Scientist: A lone tryptophan sits in the helical site we are considering on the exodeoxyribonuclease 7 small subunit. The target sequence is: MTENATSTDMNTPATSLTDKERELIAQMPYEEARDKLIQAVQALETGGLNLDQSMRQWEIGEALAKRAQGLLNDVRAKLDQAQAEQAANEATAGTQSNLD

The starting minibinder, 84 residues long, is: SPEKDRALGDALTRALKLAETAKEVGDKEMQKFSVALLQAMINFVENPALLRIVVRVGKILAEDPLTREKAKKVIAKAYRLLAQ

This is the structural model for those sequences.
Amino acid sequence: MTENATSTDMNTPATSLTDKERELIAQMPYEEARDKLIQAVQALETGGLNLDQSMRQWEIGEALAKRAQGLLNDVRAKLDQAQAEQAANEATAGTQSNLD
Amino acid sequence: SPEKDRALGDALTRALKLAETAKEVGDKEMQKFSVALLQAMINFVENPALLRIVVRVGKILAEDPLTREKAKKVIAKAYRLLAQ
């Protein structure tokens, strides 16, 4: 299922991401999103872009950062769950070491 | 233009949250992106209220040695623009 079929704040000018671009970014693994984010940063730091070009790099970079942040949040949530399960197992082991 | 200022303001508010999260989770690449975005955005921000948001994001990024030098430069530029 494609994530977020509805555009928020996307009634802005032609600098906005297309639905195809959103789908491509939504499917990126973390390392690819990070590498492309670095590329967007370098384009902005180099300079020479007009306002529309800079806004487009901004929109691309922000979407990549959100993708990378979402993937990190997923890992963090899974780590928290694993830690909670480990704590529950240790508590069970301490009180019910021979439970069947 | 008011439309562009609104879009920039929304982007700066998201950048504030992104910088806070990147520092909390310790993602150095996202911290680098946050400061680079701020450096790029300052070139297009004229509205004083938006410049104050730039300073807020910059102060968060200045707390980490990785991004401190660039963050301080952006903060200084924002203050110079506010003084005009």

What is the evidence for comparing its variants?

Colleague: Every binding verdict comes from a predicted interface, so structures and outcomes alike are computed, not measured. Each variant is compared with the parent sequence, the best design up to that point.

Scientist: The binder's loop residue D27 grazes target L72, and its E29, in helix 2, rests against target R34 and I38. If I skip D27->N + E29->D, do I miss a better binder?

Colleague: Yes, predicted binding is far better, and this becomes the parent sequence. N27 hydrogen-bonds to target Q69, which binder V25 now also touches, and D29 forms a salt bridge with target R34. The shorter acid may place its charge better, but either mutation could be responsible.

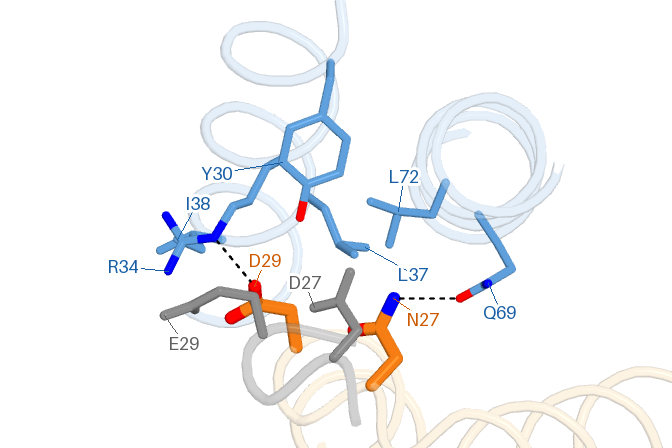
E29->D and D27->N near target R34 and Q69, with old side chains gray, new ones orange and target residues blue. The close-ups each come from a single predicted structure, whose polar contacts are dashed; only those that persist from model to model count as bonds in the text.

Scientist: Is binding preserved with N27->Y + D29->W, replacing those partners of target Q69 and R34?

Colleague: No, it is predicted to fall sharply. Both rings find contacts, and W29 hydrogen-bonds to target Y30, but that apparently cannot replace the lost salt bridge and Q69 hydrogen bond.

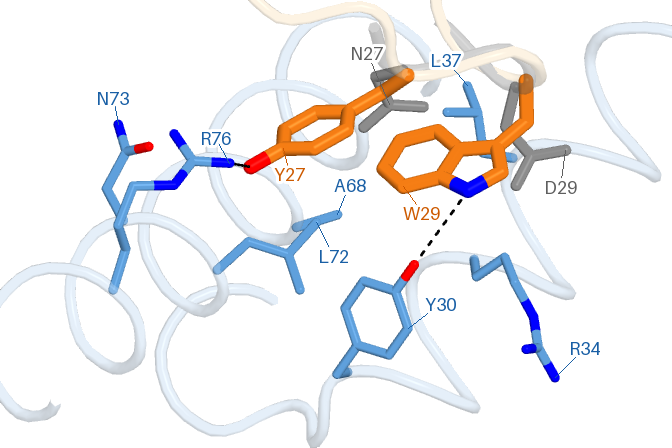
D29->W and N27->Y near target Y30, R34 and L72.

Scientist: Binder F44, in helix 2, lies against target loop residues N50 and L51. Explain what F44->E does.

Colleague: It severely impairs modelled binding, leaving no reliable placement for the binder. A carboxylate is probably a poor cover for the target's nonpolar L51.

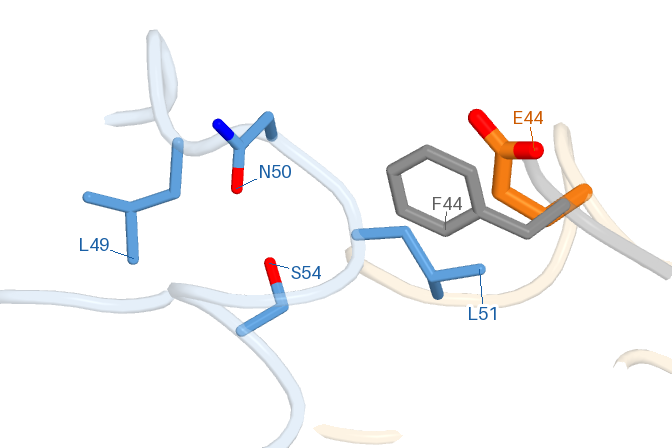
F44->E beside target L49, N50, L51 and S54.

Scientist: Binder R14, in helix 1, touches target W58 and pairs with E59 and E62. Binder F33, in helix 2, sits among target L37, V41, L44, W58 and G61. What is expected of R14->E + F33->Y?

Colleague: Probably much weaker binding, with no dependable structure. An acid facing two acids could be repelled, and a hydroxyl may not suit the nonpolar pocket, but their effects aren't separated.

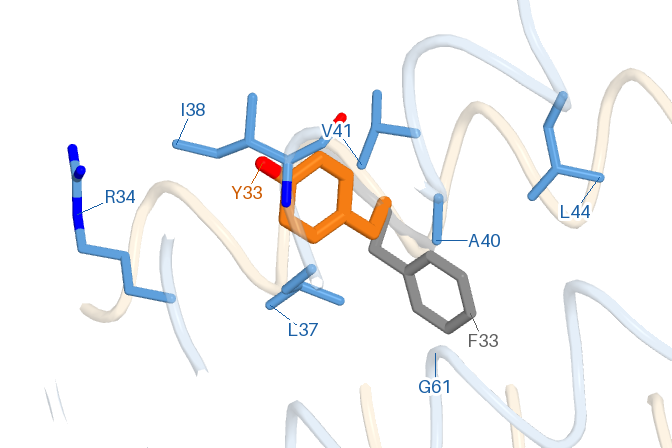
F33->Y laid onto the parent's pose, near target L37, V41, L44 and G61.

Scientist: In binder helix 1, L8 skims target L51 and M55, while V25 meets target Q69. Would dropping L8->I + V25->L cost me an improvement?

Colleague: No, predicted binding is about the same, so the parent sequence stays. I8 settles against target L51 and L25 still meets Q69. These conservative swaps seem to do the same jobs.

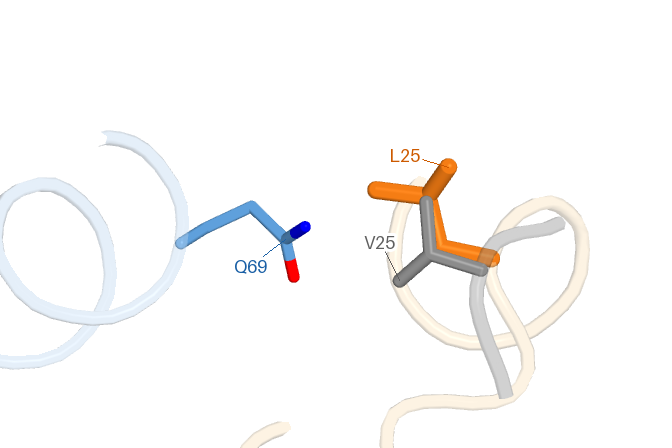
V25->L beside target Q69.

Scientist: Does binding survive R14->Q + D29->P, at the binder's salt bridges to target E59, E62 and R34?

Colleague: No, the prediction is far worse, and the docking is uncertain. Both charges disappear, and proline may also disturb helix 2.

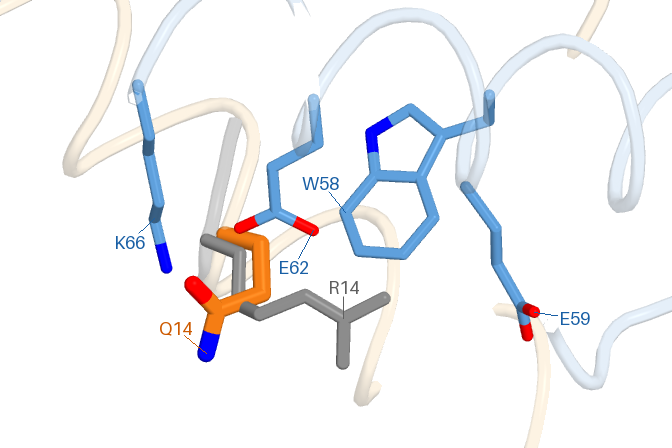
R14->Q near target W58, E59 and E62.

Scientist: Binder A7, in helix 1, hardly reaches target M55, and binder N27 bonds to target Q69. What does A7->L + N27->H do?

Colleague: It greatly weakens predicted binding, and no clear arrangement emerges. Leucine might crowd the interface, or histidine might miss the hydrogen bond, but there are no trustworthy contacts to check.

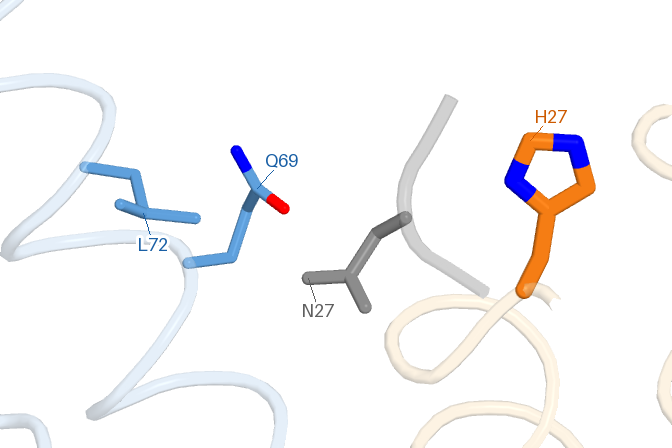
N27->H superimposed on the parent's pose, beside target Q69 and L72.

Scientist: What should I expect from D29->F alone, at the binder's charge pair with target R34?

Colleague: Probably greatly diminished binding, without a settled pose. This isolates position 29 and suggests that an aromatic ring cannot stand in for the short acid beside that arginine.

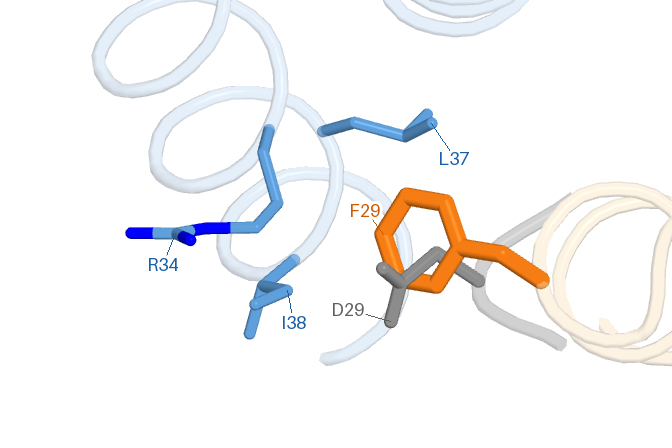
D29->F near target R34, L37 and I38.

Scientist: Binder F33 occupies the patch around target L37, V41 and W58. I'm tempted to drop F33->N. Would I miss anything?

Colleague: No, drop it; computed binding declines steeply and the complex is poorly defined. A small polar amide presumably leaves that hydrophobic pocket unfilled.

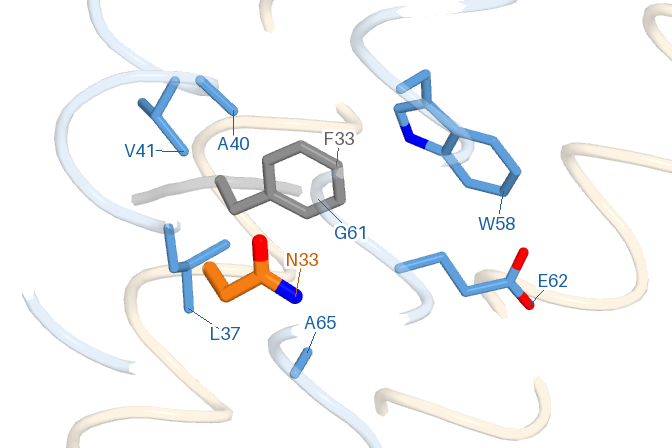
F33->N among target L37, V41, W58 and G61.

Scientist: Binder A11, in helix 1, contacts target M55 and W58, and binder F44 covers target N50 and L51. Is binding preserved in A11->H + F44->Y?

Colleague: Yes, essentially, in the prediction, though neither mutation is carried forward. H11 keeps its neighbours and hydrogen-bonds to target E59. Y44 stays on target L51 and bonds to the L49 backbone. The new bonds may only repay the cost of taking polar groups out of water.

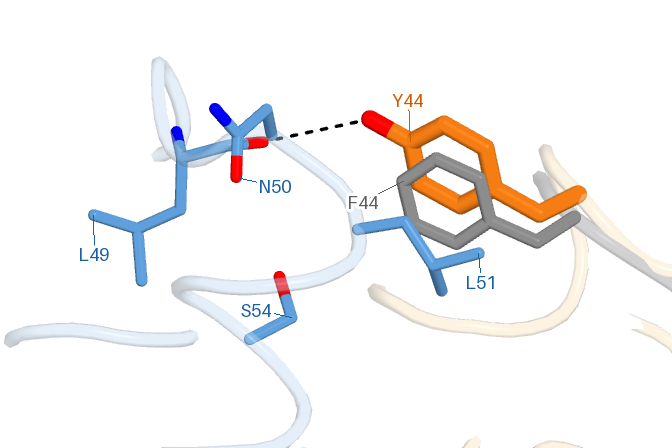
F44->Y beside target L49, N50 and L51.

Scientist: Binder V25 leans on target Q69, while binder M41, in helix 2, brushes target M55. Explain the effect of V25->T + M41->L.

Colleague: It enhances predicted binding, and both mutations join the parent sequence. T25 keeps valine's branched shape and adds a hydrogen bond to target Q69. L41 lightly touches target L51, S54 and M55, and binder M30 gains contact with target A65. The hydroxyl is a plausible contributor, but it isn't tested alone.

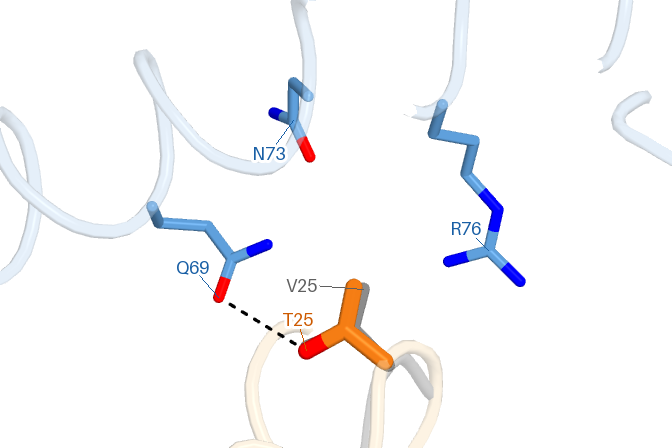
V25->T near target Q69, N73 and R76.

Scientist: In binder helix 2, M30 contacts target A65 and Q69, and A36 contacts target V41 and L44. What is the outlook for M30->Q + A36->L?

Colleague: Binding is expected to be much poorer, with no convincing docked structure. Glutamine may sacrifice nonpolar packing, or leucine may be too large for alanine's space.

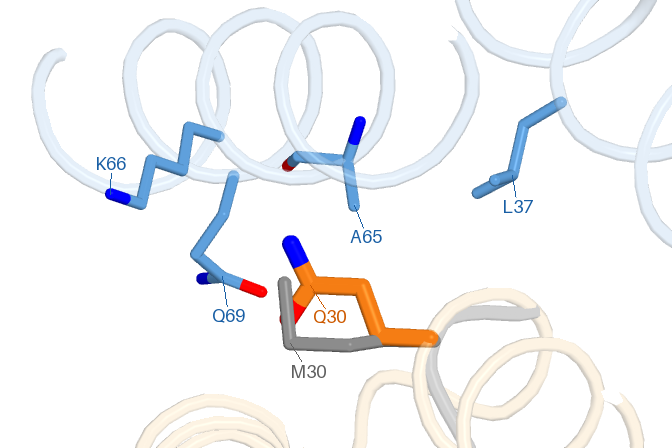
M30->Q overlaid on the parent's pose, near target L37, A65 and Q69.

Scientist: The binder's own L37, in helix 2, presses against target W58. Would leaving out L37->A mean missing a better binder?

Colleague: Yes, it is predicted to bind better, so keep it as the parent sequence. A37 still touches target W58, while binder R14 loses its contact with that ring. A methyl group may accommodate the tryptophan more comfortably, though the contacts alone don't explain the gain.

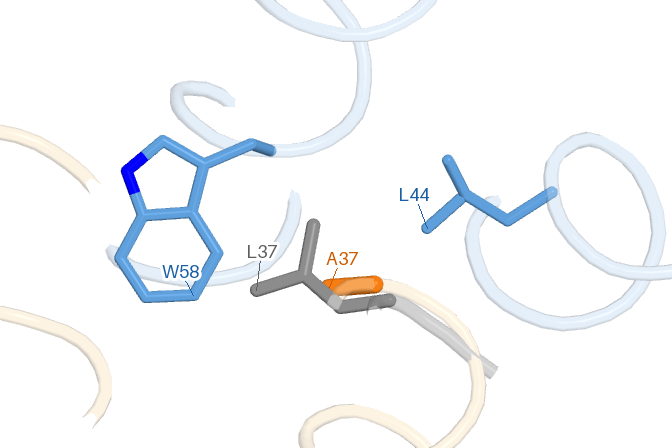
Binder L37->A beside target L44 and W58.

Scientist: Binder D29 pairs with target R34, and binder A36 faces target V41 and L44. Does binding hold up with D29->E + A36->R?

Colleague: No, modelled binding drops a long way. R36 forms a salt bridge with target E45, but K70, in binder helix 4, loses its own. E29 only grazes target R34, and binder F33 loses contact with target E62. One new charge pair seems insufficient to offset those losses.

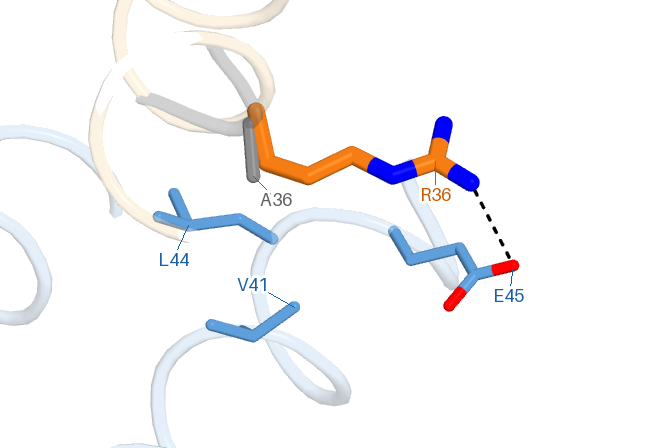
A36->R near target V41, L44 and E45.

Scientist: Binder L18, in helix 1, touches target W58 and A65, and binder A40, in helix 2, touches target L44. What does L18->S + A40->M do?

Colleague: It strongly impairs predicted binding. M40 reaches target L44 and G47, but S18 merely skims target E62, and binder M30 loses target Q69. Losing leucine's cover over the tryptophan is a likely cost, though methionine's bulk could also matter.

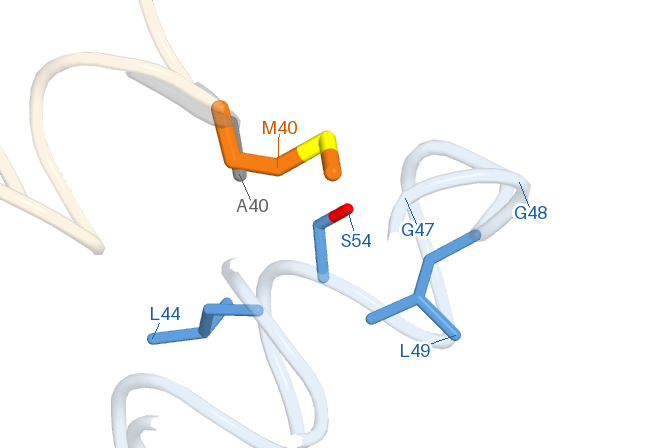
Binder A40->M near target L44, G47 and S54.

Scientist: Binder R14 pairs with target E59 and E62, and binder M30 lies along target A65 and Q69. What is expected from R14->Y + M30->W?

Colleague: Probably a large loss of binding, with the binder's position unresolved. Tyrosine cannot supply the positive charge, and a rigid tryptophan may not fit where flexible methionine does.

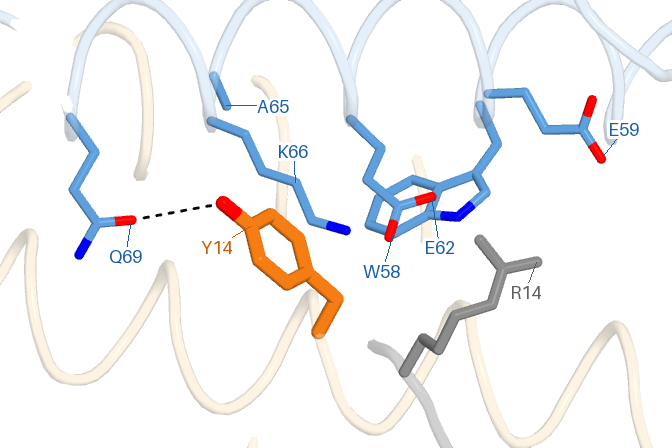
R14->Y near target W58, E59 and E62.

Scientist: In binder helix 2, K32 just reaches target V41, and A40 rests on target L44. Would I lose a better binder by dropping K32->E + A40->G?

Colleague: No, computed binding is about the same, and the parent sequence stands. E32 remains peripheral and G40 only brushes target L44 and S54. Binder R14 and A36 pick up contacts with target W58 and E45, respectively, which may compensate.

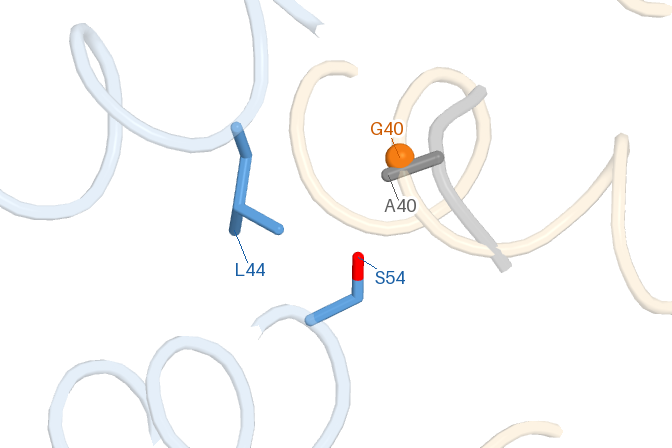
Binder A40->G beside target L44 and S54.

Scientist: Which design ranks best overall?

Colleague: The one carrying V25->T + D27->N + E29->D + L37->A + M41->L, which has a confidently modelled interface and far better predicted binding than the start: SPEKDRALGDALTRALKLAETAKETGNKDMQKFSVAALQALINFVENPALLRIVVRVGKILAEDPLTREKAKKVIAKAYRLLAQ

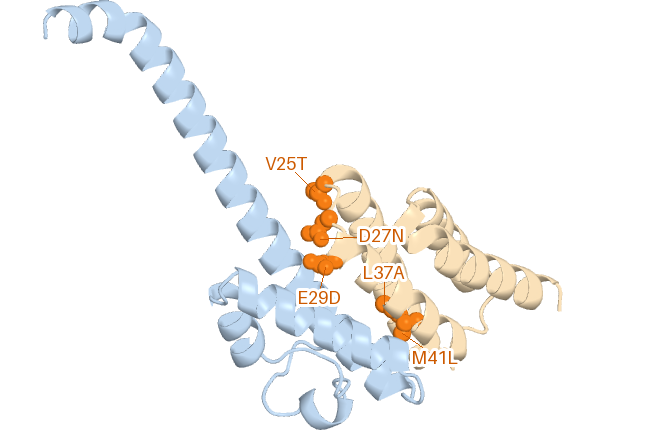
The whole final complex, with the target pale blue, the binder pale orange and side chains that differ from the start as orange spheres.

Scientist: So what does this target want from a binder?

Colleague: The predictions favor a nonpolar centre with matched polar partners around it. Binder F33 fills the pocket by target L37, V41 and W58, and an aromatic ring at binder position 44 covers target L51. Against target W58, the favored design keeps leucine at binder position 18 and has alanine rather than leucine at 37.

Around that centre, they favor binder D29 for target R34, binder R14 for target E59 and E62, and the small hydrogen-bonding binder residues T25 and N27 for target Q69.

They argue against a small polar residue at binder position 33, an acid at 44 and a ring at 29. Removing the charge at 14, replacing methionine at 30 or enlarging alanine at 36 also looks risky, though that evidence comes only from paired mutations.